Designing a minibinder against a bacterial sensory transduction protein

The surface this binder covers is built mostly from helices, with leucine, isoleucine and phenylalanine side chains lying among polar and charged ones. It belongs to a bacterial protein described as a regulatory component of a sensory transduction system. All structures and binding effects described here are computed, and none has been measured.

The target, which may be one domain of that protein, has the sequence: MSGTDIPESARLTAVADVFDALTMTRPYKPAWSIDDAVRTIVAESGSHFEPRLVELFMDIMPTIRQIKQECDQRENDERNTRQLELRRPSA

The starting design is a 65-residue minibinder: SFFFRFLSRRQLRFLLKIHKAFLEAFPEDVKENGSDSEADREIIRELEDMIMEIEIALAEEEENQ

A model of the two together, with the target as the first chain:
Amino acid sequence: MSGTDIPESARLTAVADVFDALTMTRPYKPAWSIDDAVRTIVAESGSHFEPRLVELFMDIMPTIRQIKQECDQRENDERNTRQLELRRPSA
Amino acid sequence: SFFFRFLSRRQLRFLLKIHKAFLEAFPEDVKENGSDSEADREIIRELEDMIMEIEIALAEEEENQ
């Protein structure tokens, strides 16, 4: 009957998923800056997010920024490749 | 695996890297020998479980291509 009965996807993924969702570019909603997303996550420590998980999130923030940059670059590269394939002339 | 069925390949790759980064934040001796903190031991176990589930989900996405 303790906090250890909480599903992993509800606790651990919540911080990462919110960060990804806030910083993701969307067609009708501009992405938040990483700093704004971080402020939101910190502000909800102890409510939506377990404080220990927020502490870990903040401890590794430089790595998280790098991961975000790498994922955004990969998505841009994949988008550019698909655009070239879609524009391929008909034979 | 069930939860991750609703996520895109991009989201799964991002979550995988983030969970691995969380796990790497713990010292190697803590990961190998265990932590004195019960909360940290639970977090490490959950990270390892989540990483495994995400890797399975990514492998299933590739097979369904």

The binder meets the target mainly through its first and third helices. Each trial alters the best design so far, and its changes carry forward only if predicted binding improves.

Trial 1 makes F14→D + A21→L + E42→Q + E46→A. In the binder's first helix, F14 rests against target F19, D20, I67, K68 and C71. In the third, E46 pairs with target R11 and touches L12. Binder A21 and E42 only graze the target. In the model, these changes leave the binder far worse at binding. No reliable bound arrangement emerges. A likely cause is the loss of a large ring in favor of an acid beside target D20, although the other changes may contribute.

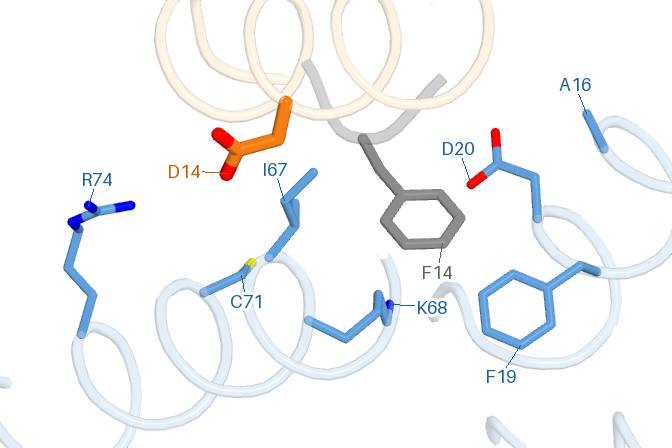
Binder F14→D near target F19, D20, I67 and C71, with the old side chain gray, the new one orange and target residues blue. Here and below, any dashes link polar atoms that lie close in one sampled model; the description keeps to bonds found in a majority of the models.

Trial 2 makes F4→L + R10→E. Binder F4, in a loop, brushes target T13, while R10 in the first helix forms a salt bridge with target D20 and lies against M24 and E75. Predicted binding is far weaker. The binder cannot be placed with confidence, plausibly because reversing the charge turns attraction to target D20 into repulsion.

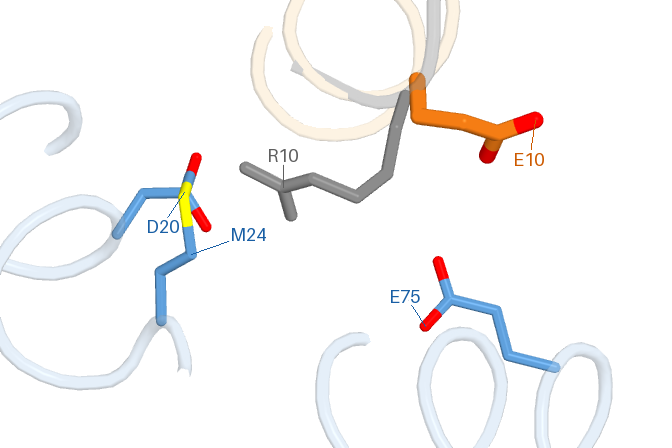
Binder R10→E beside target D20, M24 and E75.

Trial 3 makes K17→M + F26→K. Binder K17 touches target I67 and pairs with E70, close to the positive R74, while loop residue F26 covers target L56. Built into the best design so far, the pair is predicted to loosen binding. M17 keeps the contact with target I67 but cannot form a salt bridge, and K26 finds no lasting partner. Binder I43 also loses its packing, so both charge pairing and nonpolar contact seem to suffer.

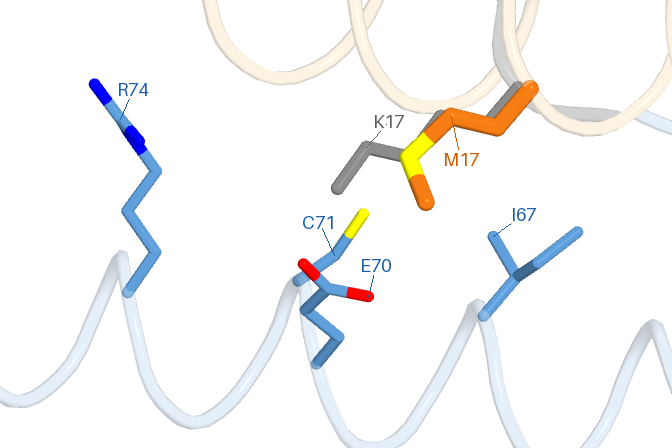
Binder K17→M beside target I67, E70 and R74.

Trial 4 makes F22→Y + E42→D. Binder F22, in the first helix, sits against target L56, F57 and I60, and E42 just reaches target R11. The computed verdict is that binding worsens. Y22 keeps the same neighbors, but its hydroxyl may be costly in such nonpolar surroundings. D42 lies near target E8, adding a possible repulsion.

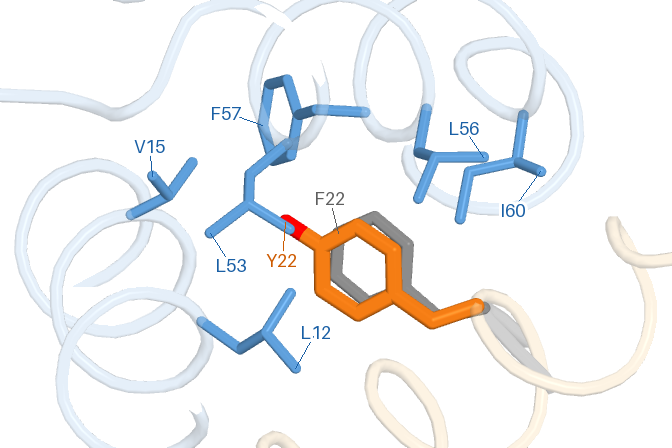
Binder F22→Y among target L53, L56, F57 and I60.

Trial 5 makes F3→V + F22→Y + E42→N + R45→E. Binder F22 and E42 start as before, loop residue F3 skims target S9 and T13, and R45 has no stable contact. The modelled binder appears worse at binding. Y22 additionally reaches target L12, while V3, N42 and E45 hold nothing. A second setback with tyrosine casts suspicion on its hydroxyl, though both trials also replace binder E42.

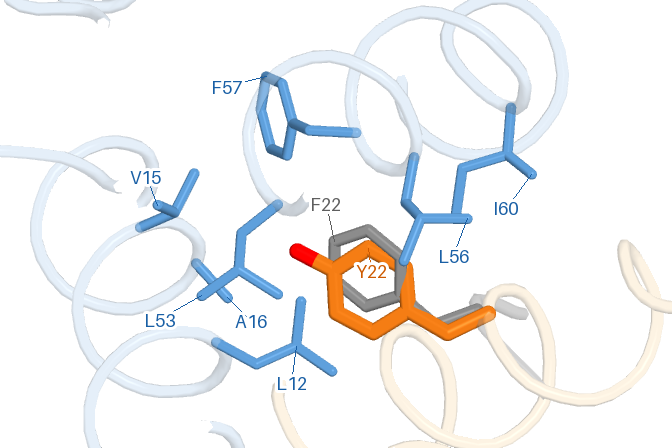
Binder F22→Y among target L12, L56, F57 and I60.

Trial 6 makes K17→M + F22→P, replacing the binder's partner for target E70 and its ring against target L56, F57 and I60. Binding is expected to be far weaker. No dependable complex is predicted. Proline both removes the aromatic ring and lacks the backbone hydrogen bond donor that a helix needs, so it probably disrupts this part of the interface.

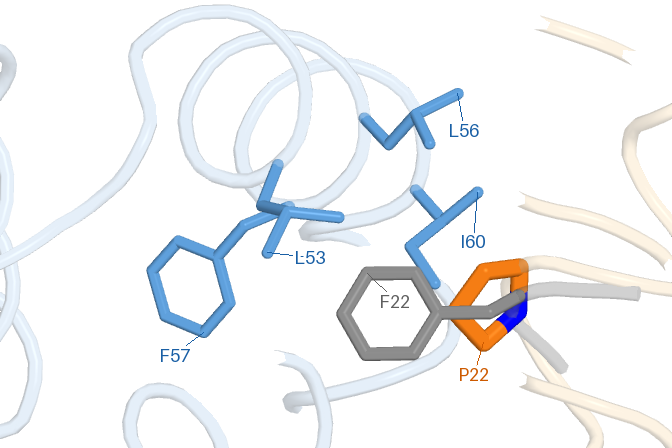
Binder F22→P, laid onto the earlier design's pose, near target L56, F57 and I60.

Trial 7 makes F14→M + D40→Y. Binder F14 spans the patch around target F19 and I67, and D40 in the third helix pairs with target R52. Together the changes loosen binding in the model. M14 touches only target C71, and Y40 leans on target R52 without a salt bridge. The binder shifts, separating its R10 from target D20. Flexible methionine may be a poor substitute for a broad, flat ring.

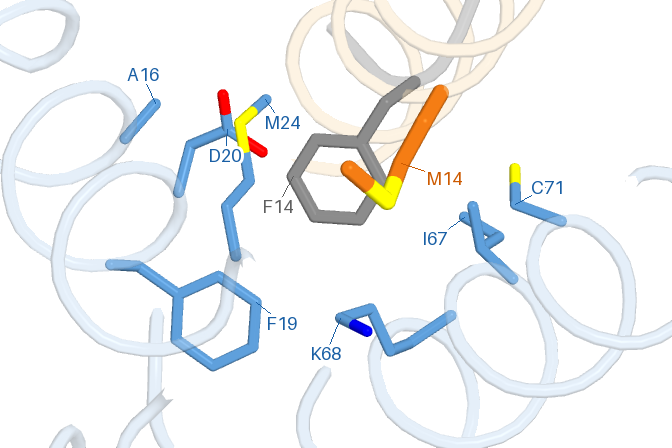
Binder F14→M near target F19, D20, I67 and C71.

Trial 8 makes R13→D + E46→Q. Binder R13 pairs with target E78 but sits near the like-charged R74, while binder E46 engages target R11 and L12. The predicted verdict is that binding holds about steady, so neither change is kept. D13 now pairs with target R74, and Q46 only brushes target R11. A gain at one site may offset a loss at the other.

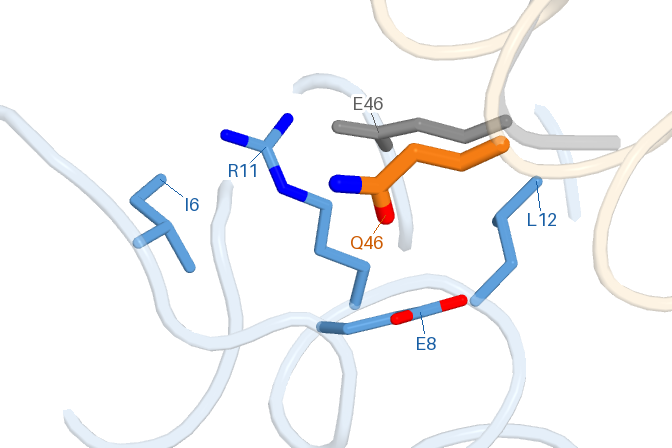
Binder E46→Q near target E8, R11 and L12.

Trial 9 makes F3→N + R10→V + A21→V + E46→D. Binder R10 and E46 pair with target D20 and R11 respectively, while F3 and A21 make glancing contacts. In the model, the binder comes out worse. It settles differently, with V10 against target C71 and E75, V21 against target I60, and N3 free. D46 still pairs with target R11, making the lost salt bridge at position 10 a plausible cause.

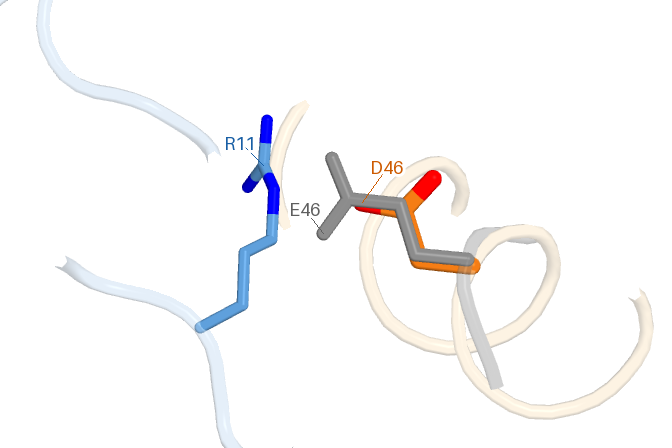
Binder E46→D beside target R11, with the old binder laid onto the new pose.

Trial 10 makes F3→Y + I43→L. Binder F3 lightly touches target S9 and T13, and I43 in the third helix rests on target R52, L53 and L56. Predicted binding is stronger, and both changes carry forward. Y3 forms a hydrogen bond to target D17, while L43 exchanges target L56 for L12. Either the added hydroxyl or the different branching of leucine could explain the gain.

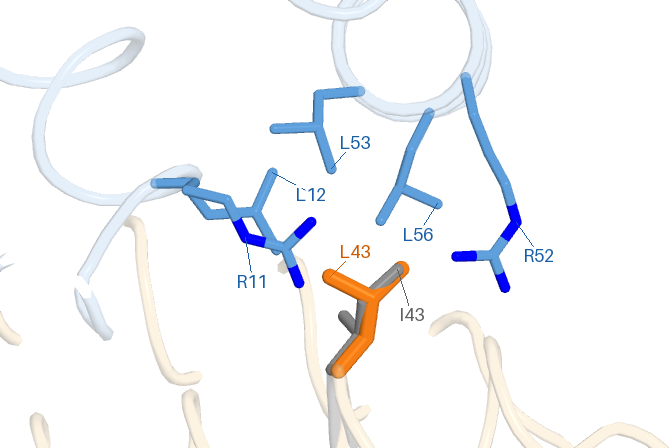
Binder I43→L among target L12, R52, L53 and L56.

Trial 11 makes H19→F + M50→I. In the updated binder, H19 of the first helix hydrogen bonds to target T13, and M50 of the third grazes target S9, A10 and T13. Introducing the pair is predicted to loosen binding. F19 lies against target L12 and T13, and I50 against target S9 and L12. The added packing may not repay the loss of a polar partner for the threonine hydroxyl.

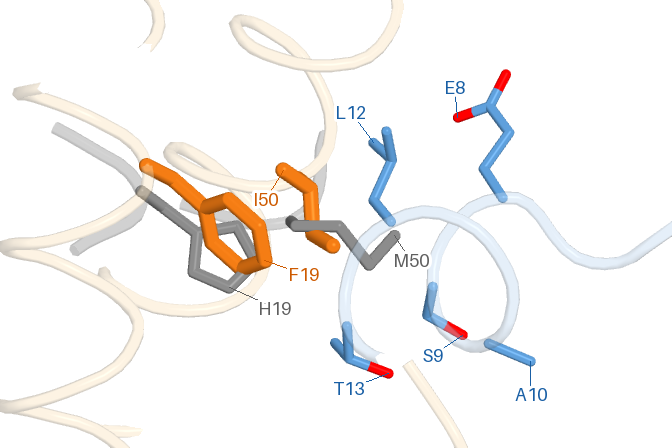
Binder H19→F + M50→I near target S9, L12 and T13.

Trial 12 makes Y3→F + A21→V + E42→R + L43→I. Binder Y3 bonds to target D17, L43 touches target L12, R52 and L53, and A21 and E42 make little or no contact. By the model's verdict, binding worsens. V21 reaches target I60 and T63, and R42 pairs with target E50, but F3 cannot make the hydrogen bond and I43 returns from target L12 to L56. Undoing the earlier gain probably outweighs the new contacts.

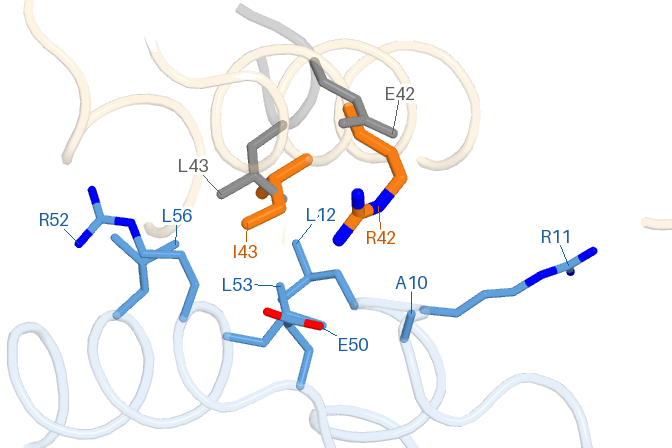
Binder L43→I + E42→R near target L12, E50, R52 and L56.

Trial 13 makes Q11→K + K17→R, both in the first helix. Binder Q11 scarcely reaches target D20, and K17 at this stage touches only target I67. The modelled binder appears better at binding, and both changes are kept. K11 forms salt bridges with target D17 and D20, while R17 pairs with target E70 and still rests on I67. Long, positive side chains seem well matched to these acids, though their separate contributions are unknown.

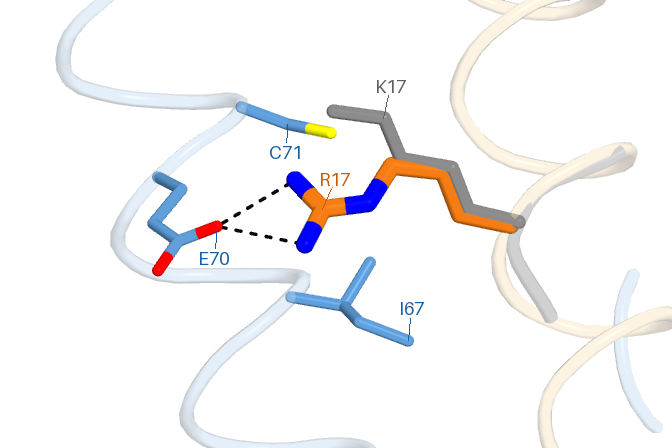
Binder K17→R beside target I67, E70 and C71.

Trial 14 makes I18→V + S35→T. Binder I18, in the first helix, fits against target A16, I64 and I67, whereas loop residue S35 has no regular partner. Computed binding is weaker. V18 retains only target I67, T35 stays uninvolved, and binder Y3 loses its contacts with target D5, I6 and D17. Reduced packing or the loosened loop could be responsible.

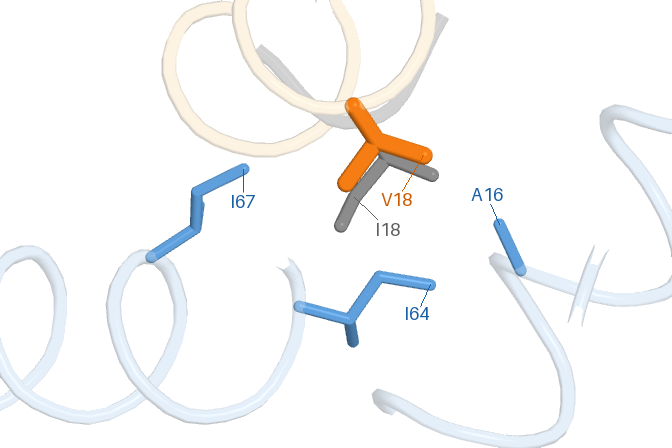
Binder I18→V among target A16, I64 and I67.

Trial 15 makes L7→Y + R10→Y. Binder L7 is a loop residue without a lasting contact, and R10 pairs with target D20 and touches E75. Added to the best design so far, the tyrosines are expected to loosen binding. Y7 merely brushes target D17. Y10 hydrogen bonds to target D20 and lies on M24 and C71, while binder Y3 again loses its hold. A neutral hydrogen bond may not replace the charge pair.

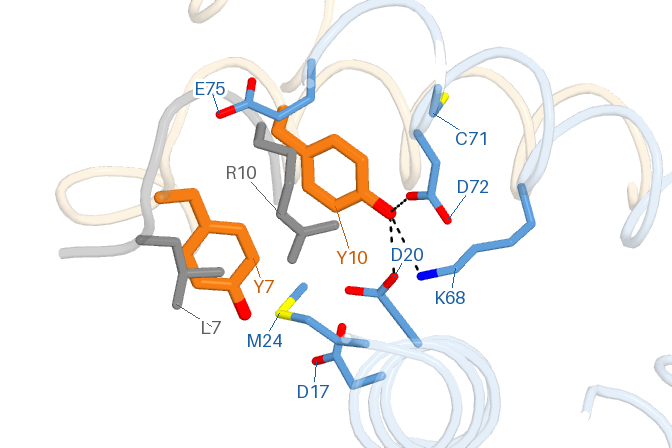
Binder L7→Y + R10→Y near target D17, D20, M24 and C71.

Trial 16 makes I18→V + H19→N + E61→A + E63→A. Binder I18 contacts target A16, I64 and I67, H19 bonds to target T13, and the two glutamates late in the third helix have no steady partners. The predicted verdict is improved binding, and all four changes carry forward. V18 touches target I64 and I67, and N19 keeps the bond to target T13. Binder F14 gains target A16 and binder L15 gains target T13, although Y3 lets go. Since valine also appears in the weaker design of trial 14, its setting seems to matter. Compact asparagine may let the helix settle differently, and the contacts do not explain any effect of the alanines.

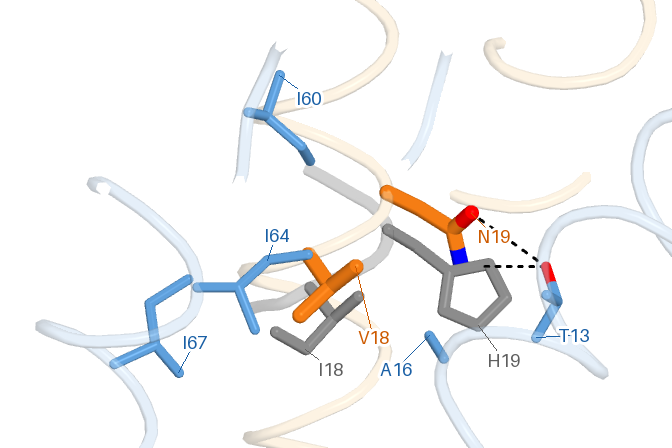
Binder I18→V + H19→N near target T13, A16, I64 and I67.

Trial 17 makes N19→D + D40→L + E46→K + L47→H. Binder N19 bonds to target T13, D40 pairs with target R52, and L47 skims target S9. Binder E46 now lies against target P7 and S9, hydrogen bonding to the backbone of E8 and S9 and to the S9 side chain. In the model, the changes leave a poorer binder. D19 keeps its bond and K46 pairs with target E8, but L40 has no partner and H47 only grazes target L12. The new salt bridge probably cannot repay what is lost at positions 40 and 46.

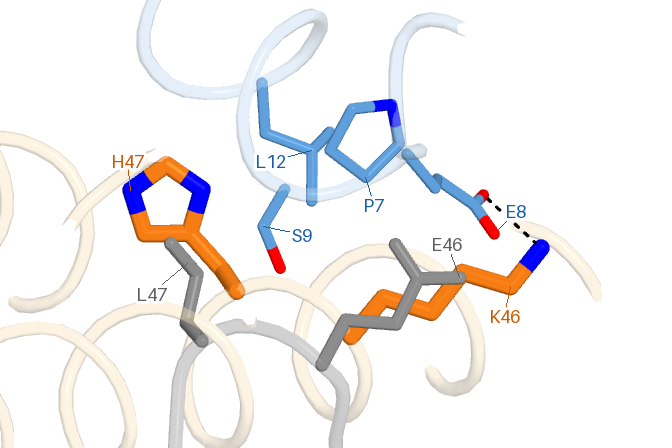
Binder E46→K + L47→H near target P7, E8, S9 and L12.

Trial 18 makes R17→M + E46→A. Binder R17 engages target I67 and E70, and E46 bonds to target E8 and S9 at the start of a helix. Predicted binding is far weaker. M17 keeps only target I67, A46 hardly reaches target E8 and L12, and binder N19 loses its bond to target T13. A carboxylate suits the exposed backbone NH groups where a helix begins, so removing it along with a salt bridge likely weakens the hold of both contacting helices.

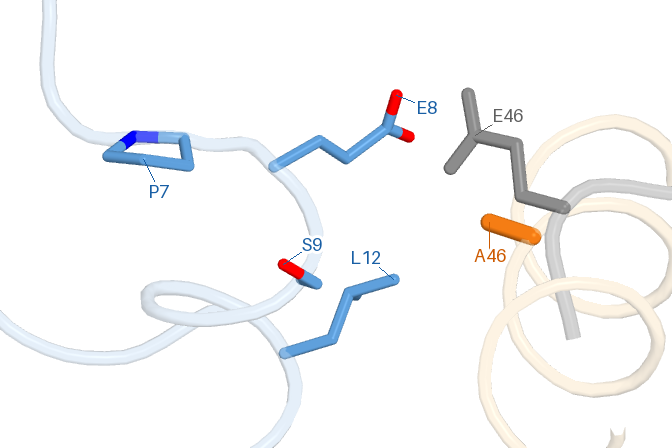
Binder E46→A near target P7, E8, S9 and L12.

The best design overall comes from trial 16 and carries F3→Y + Q11→K + K17→R + I18→V + H19→N + I43→L + E61→A + E63→A. It is predicted to bind far better than the start, with a confidently modelled interface. Its sequence is: SFYFRFLSRRKLRFLLRVNKAFLEAFPEDVKENGSDSEADRELIRELEDMIMEIEIALAEAEANQ

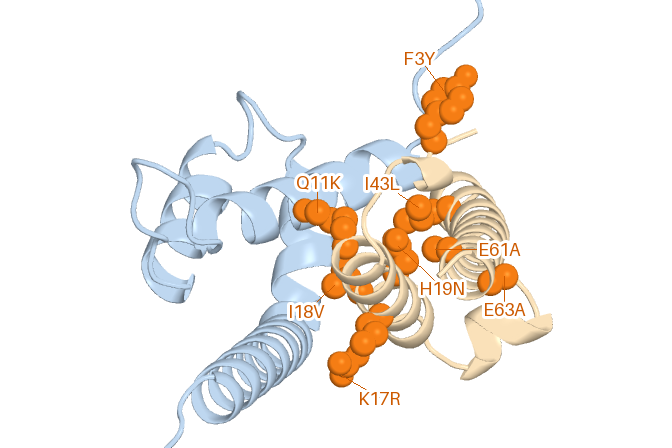
The final complex, with the target pale blue, the binder pale orange and side chains that differ from the start as orange spheres.

Because every trial combines changes, the preferences of single positions remain inferences. The predictions favor a nonpolar stripe along the binder's first helix: phenylalanine at 14 against target F19 and I67, an aliphatic side chain at 18 against target I64 and I67, and phenylalanine at 22 against target L56, F57 and I60. Around it they favor positive side chains at 10, 11 and 17 for target D17, D20 and E70, and a neutral hydrogen bonding residue at 19 for target T13. On the third helix, they favor aspartate at 40 for target R52, leucine at 43 against target L12, and glutamate at 46 for the backbone of target E8 and S9. They argue against acids at 10 or 14, losing the positive charge at 10 or 17, tyrosine or proline at 22, and giving up a polar partnership for extra nonpolar bulk.